Minibinder design against a CREG-like beta-barrel protein

The target is a CREG-like beta-barrel domain-containing protein from Betaproteobacteria, and the sequence used may be just one domain of it. Its site spans several strands and the neighboring helices and loops, mixing hydrophobic side chains with polar and charged ones.

Target sequence: MTPAHAQLLRDLLHTQQVAALGTLHQGQPYVSMVPFARRPGGTDFIIHVSQLAAHTKDMQTHPSVSLLVMALSTPEVMAQETARITVQGEALQLARDTSEYAAARAAYLARFPQSEPMFGFADFWLFAIVPEAIRFVGGFAQATTISPETFARLLVES

Starting binder, a helical protein of 64 residues: REELIELLKQFMEVLNAGKITEETEELFNEFDEIFYDVMFGNPENEEEKYKRMEELFEKVKKLQ

Predicted structure:
């Protein structure tokens, strides 16, 4: 991966605040939209979700998930030219009385400070989505498969 | 902003007080999407979005 290509990946994750989240819902694929933050110094994606949402129950039942983060499309840019990252990983619900929760809360609020009151709700949960396989498309015909180790290195070098 | 978060709280309270069904889950999922859309400062049609969230809340109250 070139330095320019790696910078496109970092820019994408910096500028886009919402991901498409894929979960397994009663044995079937389900897609929803979630705001996400990134764990500083790591690769995890942090989401804060209501227990009442279908995707939350899905992740509690079967933790294998996917995320798609995609740059905004315009009429002038073909869909296959749009920068995007697909992450396959495992959703881990974070226990509230842990340092991991406190760190994830801090990361989420650094990106979304307006969400602070929602951490007072008893039935909102933080999940960390831990990447297992990453595919990045930086433009037309520029698809790259990235190991979790390479992904971690690229995110730190920003 | 406080008003939007208070509406979310009330919606969740009504759902938790009653029976969670496929229909009430679908209503909450739509509400949740609109809620985050408004929260992140996508201001297009904000009054229509707020009105839709209130409509969804009224529907849930009737199902309970």
């Amino acid at each position: 991966m070139t330095p320019a290509h790696a910078q496109l990946l970092r820019d994408l994750l910096h500028t886009q605040q919402v991901a498409a989240l894929g979960t397994l819902h009663q044995g079937q694929p389900y897609v929803s939209m979630v705001p996400f933050a990134r764990r500083p110094g790591g690769t995890d994606f942090i989401i804060h979700v209501s227990q009442l949402a279908a995707h939350t129950k899905d992740m509690q039942t079967h933790p294998s998930v996917s995320l798609l983060v995609m740059a905004l499309s315009t009429p002038e840019v073909m869909a296959q030219e749009t920068a995007r990252i697909t992450v396959q990983g495992e959703a881990l619900q974070l226990a509230r009385d842990t340092s991991e929760y406190a760190a994830a809360r801090a990361a989420y609020l650094a990106r979304f400070p307006q969400s602070e009151p929602m951490f007072g709700f008893a039935d909102f949960w933080l999940f960390a989505i831990v990447p297992e396989a990453i595919r990045f498309v930086g433009g037309f015909a520029q698809a790259t498969t990235i190991s979790p180790e390479t992904f971690a290195r690229l995110l730190v070098e920003s | 902003r406080e008003e939007l978060i208070e509406l979310l709280k009330q919606f969740m309270e009504v759902l938790n007080a009653g029976k969670i069904t496929e229909e009430t889950e679908e209503l909450f999922n739509e509400f949740d999407e609109i809620f985050y859309d408004v929260m992140f400062g996508n201001p297009e049609n904000e009054e229509e979005k707020y009105k839709r969230m209130e409509e969804l809340f009224e529907k849930v109250k009737k199902l309970q």

All structures and binding effects here are model predictions, not experimental findings. Each step makes replacements in the reference, the best design so far, and is compared with it. The starting binder is the first reference.

Step 1. K9I+I20V changes binder Lys9, which lies in helix 1 against target Phe121, and Ile20, a loop residue that grazes target Leu52 and Lys57. Predicted affinity turns out much lower, and the reference stays. The variant has no reliable pose, so neither its contacts nor the share of each replacement can be established.

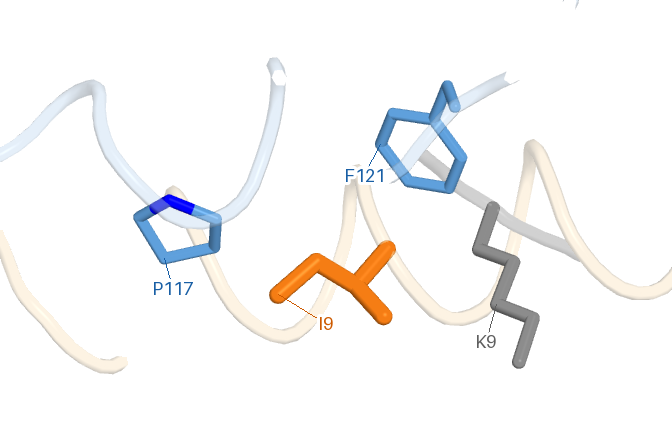
K9I near target Pro117 and Phe121, with the old side chain gray, the new one orange and target residues blue. These views use one predicted model apiece and draw its polar contacts as dashes; the text follows the consensus of the predictions, so the two can differ.

Step 2. N29F+Y36Q alters helix 2, where binder Asn29 hydrogen-bonds to the backbone of target Ala54, and binder Tyr36 rests on target Pro35 while bonding to the backbone of His48. Swapped into the reference, the pair impairs predicted binding and is dropped. The pose is uncertain, but phenylalanine has no side-chain group to make the Ala54 bond, and glutamine lacks tyrosine's ring and reach.

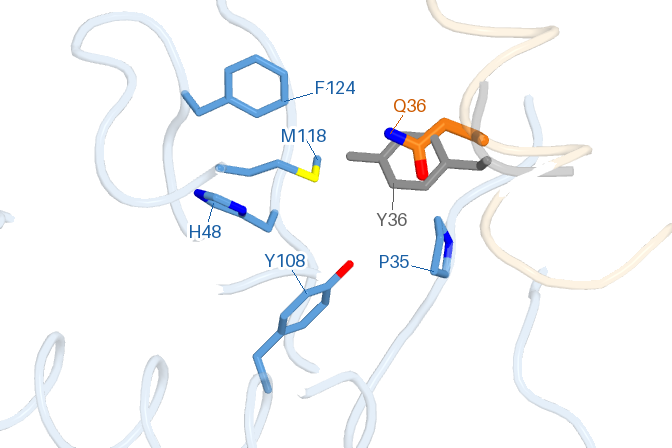
Y36Q with target Pro35, His48, Tyr108, Met118 and Phe124.

Step 3. E25W+Y36L replaces binder Glu25 in helix 2, which touches target Ala54 and forms a salt bridge with Lys57, along with binder Tyr36, the partner of target Pro35 and His48. What this does to modelled binding is weaken it greatly, so the reference stands. No dependable pose emerges. Both replacements remove a hydrogen-bond partner for the target, and either could be responsible.

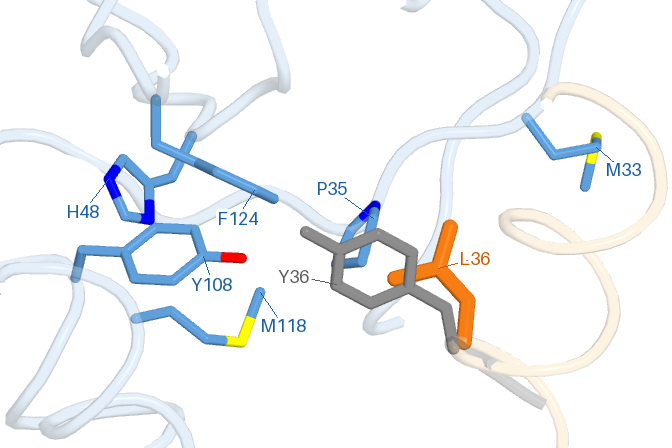
Y36L laid onto the reference pose, near target Pro35, His48 and Tyr108.

Step 4. M12Q+F35K changes binder Met12 in helix 1, which lies against target Leu52, Asp123 and Phe124, and binder Phe35 in helix 2, which contacts target Met118. Predicted affinity comes out higher, and this becomes the reference. Gln12 packs against target Leu52 and Phe121 and hydrogen-bonds to Asp123, while binder Asn16 loses its bond to that aspartate. Lys35 only brushes target Phe124, and binder Leu8 and Met39 now reach target Met118. Glutamine plausibly suits a spot that is part greasy and part acidic, though the gain belongs to the pair.

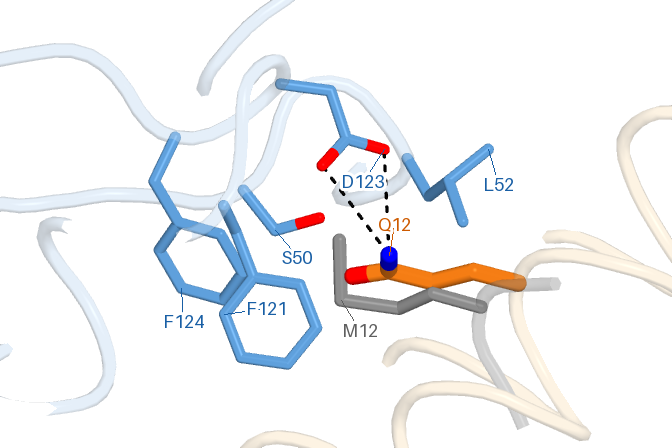
M12Q among target Ser50, Leu52, Phe121, Asp123 and Phe124.

Step 5. Q12I+F28I replaces binder Gln12, bonded to target Asp123, and Phe28, whose ring extends from helix 2 over target Ser50, Leu52 and Ala53. The change severely impairs predicted binding and is not kept. The binder adopts a different pose, with Ile12 against target Gln51 and Asp123 and Ile28 touching only Leu52. Isoleucine can supply neither the amide's hydrogen bond nor the ring's broad face, which may explain the move.

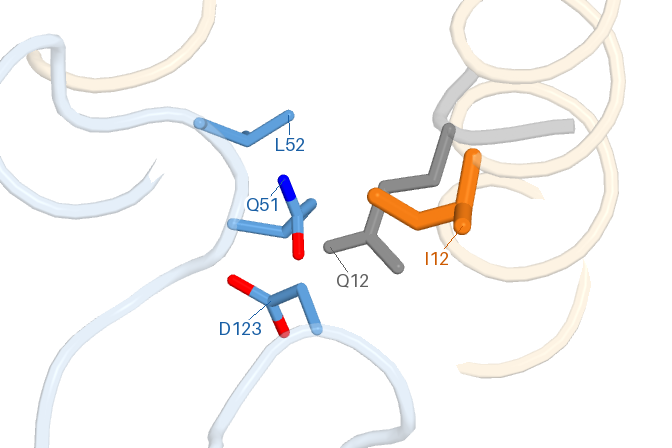
Q12I near target Gln51, Leu52 and Asp123, with the old binder laid onto the new pose.

Step 6. E25Q+N29D changes binder Glu25, paired with target Lys57, and Asn29, which in this reference bonds to target Tyr30 and the Ala54 backbone. The computed effect is to strengthen binding, and both replacements carry forward. Gln25 still touches target Ala54, trades the Lys57 salt bridge for a hydrogen bond and also bonds to the Leu52 backbone. Asp29 keeps the Ala54 bond but not the one to Tyr30. An amide can donate as well as accept hydrogen bonds, which may help at position 25, while the negative charge simply moves one helical turn.

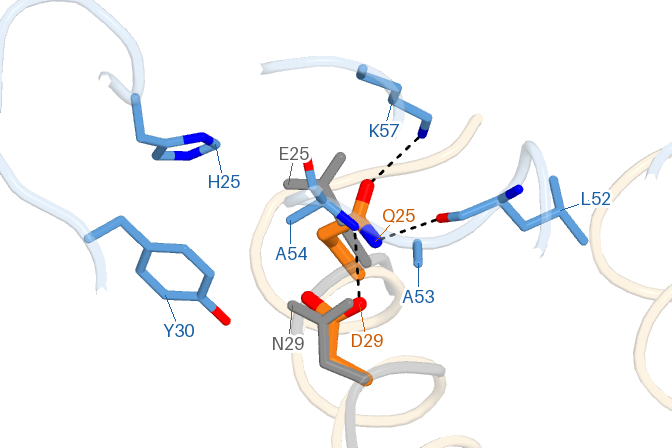
E25Q+N29D beside target Tyr30, Leu52, Ala54 and Lys57.

Step 7. K9I+F40I replaces binder Lys9, against target Phe121, and Phe40 in helix 2, against target Pro35, Phe112, Gln114 and Ser115. Predicted affinity is about the same, and the reference is retained. The pose shifts, putting Ile9 on target Pro117 and Ile40 on Val18, Pro35 and Phe112. Binder Ile5 leaves target Pro117 and Phe121 for Gln114, and other helix 1 contacts rearrange, so gains and losses may cancel. K9I is tolerated here, unlike in the setting of step 1.

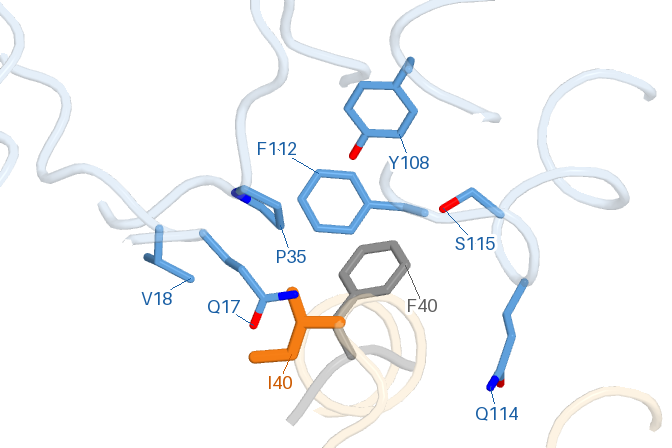
F40I with target Val18, Pro35, Phe112, Gln114 and Ser115.

Step 8. Q12D+D32E changes binder Gln12, packed against target Leu52 and Phe121, and Asp32 in helix 2, at the fringe of target Ser50, Ala53 and His55. In the reference, this pair sharply reduces modelled binding and is discarded. No pose can be trusted, but Asp12 would bring a negative charge close to target Asp123, and repulsion is a reasonable suspect.

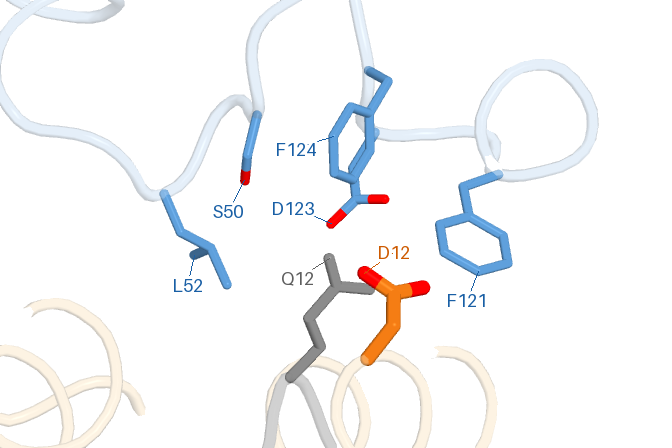
Q12D near target Leu52, Phe121 and Asp123.

Step 9. R1E+F40W alters binder Arg1, which has no lasting target contact, and Phe40, which spans target Pro35, Phe112, Gln114 and Ser115. The predicted result is much weaker binding, leaving the reference in place. Glu1 also stays clear of the target, and Trp40 retains only Pro35 and Phe112. The larger ring may fit poorly, although the charge reversal could also contribute.

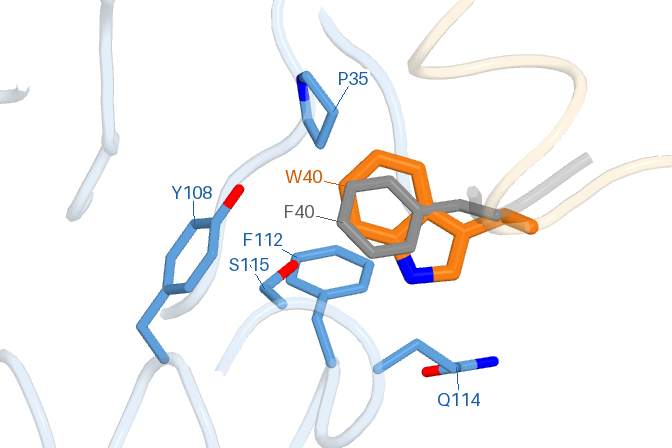
F40W with target Pro35, Phe112, Gln114 and Ser115.

Step 10. K9E+Q12I changes binder Lys9 and Gln12, both against target Phe121, with Gln12 also on Leu52. Computed affinity falls far below that of the reference, which stays. The model finds no convincing placement. As in step 5, isoleucine offers no polar group to target Asp123, and Glu9 adds negative charge in the same neighborhood.

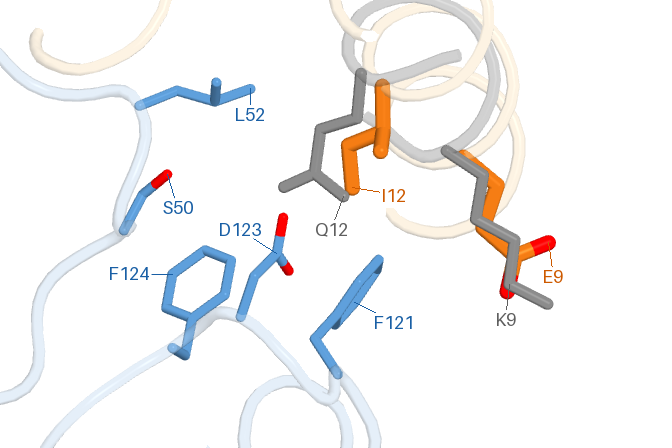
K9E+Q12I laid onto the reference pose, near target Leu52, Phe121 and Asp123.

Step 11. D37Q+F40I replaces binder Asp37, a helix 2 residue without steady target contact, and Phe40, which meets target Pro35, Phe112, Gln114 and Ser115. The change boosts predicted binding and gives a new reference. Gln37 remains off the interface, and Ile40 keeps to target Pro35 and Phe112. Binder Met39 exchanges its packing on target Ser115 for a hydrogen bond from its own backbone, and binder Lys35 settles on target Phe124. A smaller residue at 40 may let the helix seat better, but the lost charge at 37 could matter too.

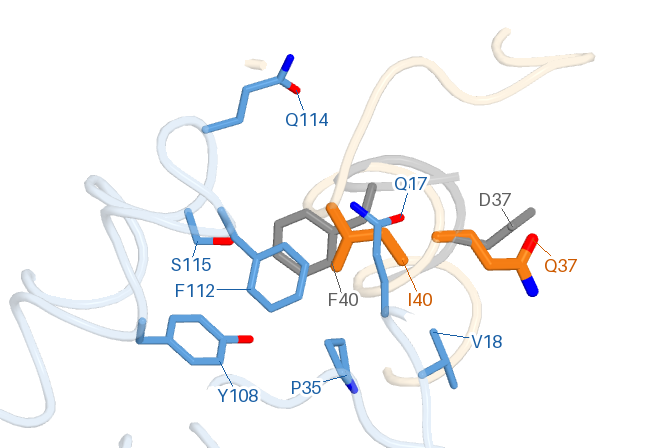
D37Q+F40I with target Pro35, Phe112, Gln114 and Ser115.

Step 12. I40F+V60A changes binder Ile40, on target Pro35 and Phe112, and Val60, in helix 3 away from the interface. What the pair does to predicted binding is weaken it, and it is dropped. Ala60 makes no steady contact, while Phe40 regains target Gln114 and Ser115. The backbone bond of binder Met39 moves from target Ser115 to Gln114, and binder Lys35 loses target Phe124. The ring touches more but seems to disturb its neighbors.

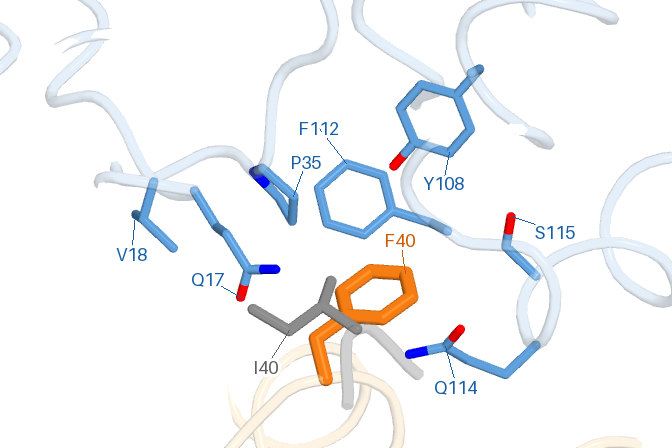
I40F among target Pro35, Phe112, Gln114 and Ser115.

Step 13. L27N+I40F replaces binder Leu27, a helix 2 residue with no regular target partner, and Ile40, against target Pro35 and Phe112. Modelled affinity turns out lower, so the reference holds. Asn27 stays off the target, Phe40 adds target Ser115, and binder Met39 packs on that serine instead of bonding to it. The lost bond may be the cost, or a polar residue at 27 may loosen the binder's own packing.

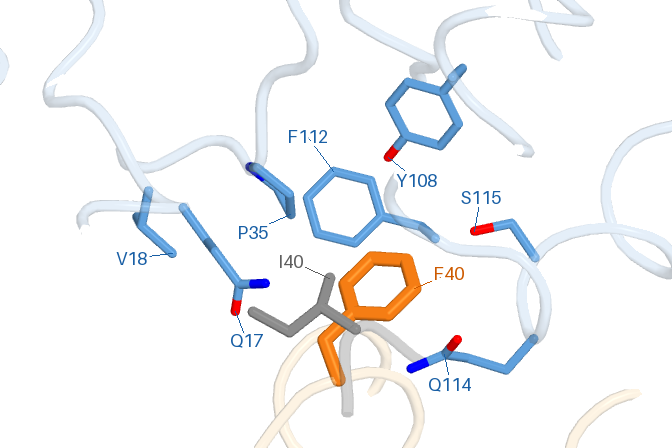
I40F beside target Pro35, Phe112 and Ser115.

Step 14. D32L+I40F alters binder Asp32, in light contact with target Ser50, Ala53 and His55, and Ile40, on target Pro35 and Phe112. The pair greatly impairs computed binding and is set aside. Leu32 packs on target Ala53, and Phe40 keeps the same partners as isoleucine. Binder Tyr36 loses its bond to target His48, Lys35 leaves target Phe124, and Gln12 trades target Phe121 for a bond to Ser50. A hydrophobic residue at 32 may upset this partly polar middle of the interface.

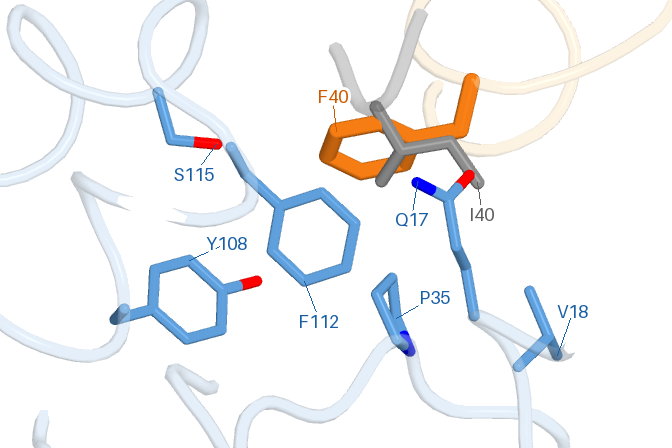
I40F near target Val18, Pro35, Phe112 and Ser115.

Step 15. F28K+E33V changes binder Phe28, which covers target Ser50, Leu52 and Ala53, and Glu33 in helix 2, which skims target Met33. The predicted effect is a large loss of binding, and the reference is unchanged. With no reliable pose, the explanation is tentative: lysine is a poor substitute for a flat hydrophobic ring, and valine is less suited to a helix than glutamate.

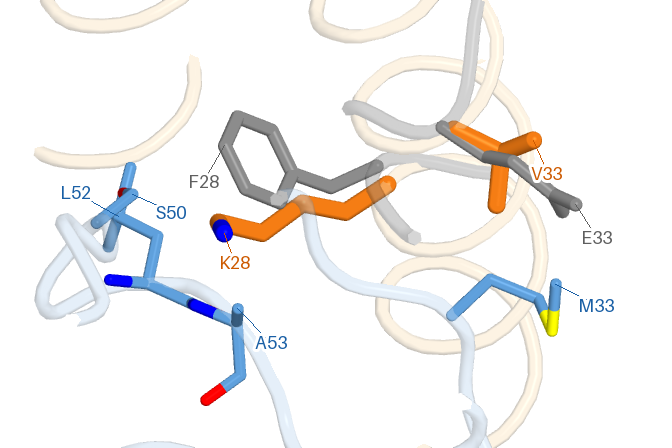
F28K+E33V laid onto the reference pose, with target Met33, Ser50, Leu52 and Ala53.

Step 16. E33D+Y36V shortens binder Glu33, at the edge of target Met33, and Tyr36, which sits on target Pro35 and bonds to the His48 backbone. Predicted affinity ends up lower, and neither is kept. Asp33 still skims target Met33, and Val36 keeps Pro35 but cannot bond to His48. The contacts of binder Lys35 with target Phe124 and binder Met39 with target Ser115 also go, suggesting that tyrosine helps position this stretch of helix.

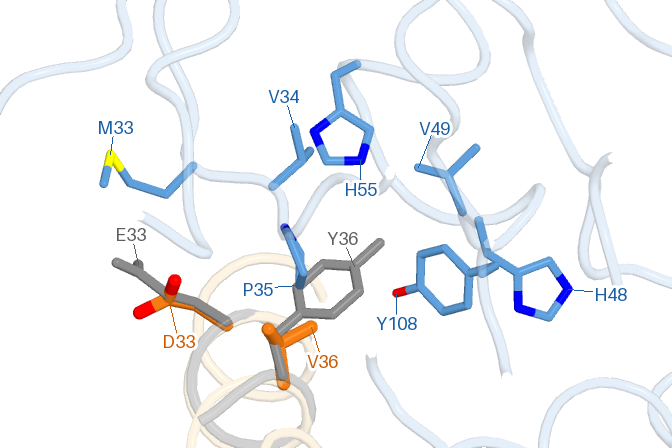
E33D+Y36V near target Met33, Pro35 and His48.

Step 17. I40F+E44P replaces binder Ile40, on target Pro35 and Phe112, and Glu44, a loop residue with no stable target contact. Introduced into the reference, the pair strongly impairs predicted binding and is dropped. Pro44 stays off the target, and Phe40 reaches target Gln114 and Ser115. Again binder Lys35 loses target Phe124 and binder Met39 loses its bond to target Ser115. The contacts do not explain why the drop exceeds that in step 12, though proline may strain the loop.

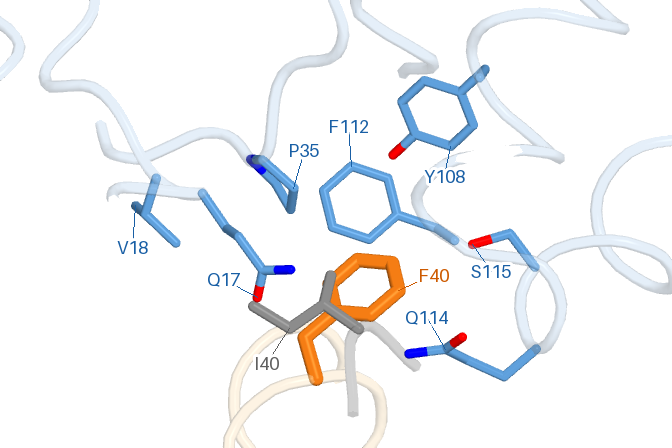
I40F with target Pro35, Tyr108, Phe112, Gln114 and Ser115.

Step 18. Q25M+F28I changes binder Gln25, bonded to target Lys57 and the Leu52 backbone, and Phe28, on target Ser50, Leu52 and Ala53. Binding is expected to weaken greatly, and the reference stays. No pose is well defined. Methionine cannot reproduce the amide's bonds and isoleucine covers less than the ring, so the hold on this target segment probably suffers.

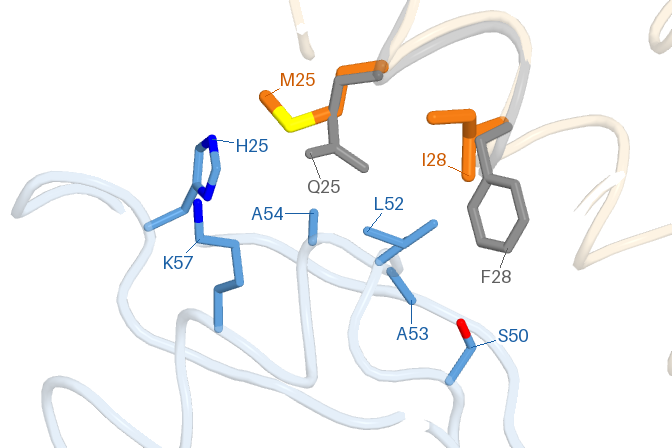
Q25M+F28I near target Ser50, Leu52, Ala54 and Lys57.

The best design is that of step 11, carrying M12Q+E25Q+N29D+F35K+D37Q+F40I. It is predicted to bind far better than the starting binder, and its interface is modelled with confidence.

Final binder sequence: REELIELLKQFQEVLNAGKITEETQELFDEFDEIKYQVMIGNPENEEEKYKRMEELFEKVKKLQ

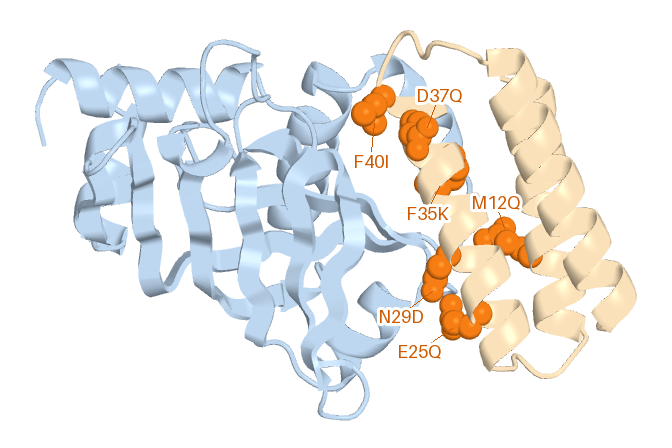
The final complex, with the target pale blue, the binder pale orange and side chains that differ from the start as orange spheres.

The predictions favor hydrophobic packing supported by well-placed hydrogen bonds, though replacements always came in pairs, so individual preferences are inferred. On helix 1, binder Ile5, Leu8 and Leu15 cover target Pro117, Met118, Phe121, Phe124 and Leu52 between them. Position 12 does best with glutamine, which can pack while bonding to target Asp123.

On helix 2, the target segment from Ser50 to Lys57 favors an amide at binder position 25, an aromatic ring at 28 and a small hydrogen-bond acceptor at 29. Binder Tyr36 provides a ring for target Pro35 and the reach to bond with the His48 backbone. Position 40 favors a compact hydrophobic residue such as isoleucine against target Pro35 and Phe112, with binder Lys35 on target Phe124 and binder Met39 engaging target Ser115 and Met118.

The predictions argue against isoleucine or aspartate at binder position 12, hydrophobic residues at 25 or 29, and losing the rings at 28 or 36. Changes to Asp32 and bulky aromatics at 40 are also disfavored, even where they add contact with the target.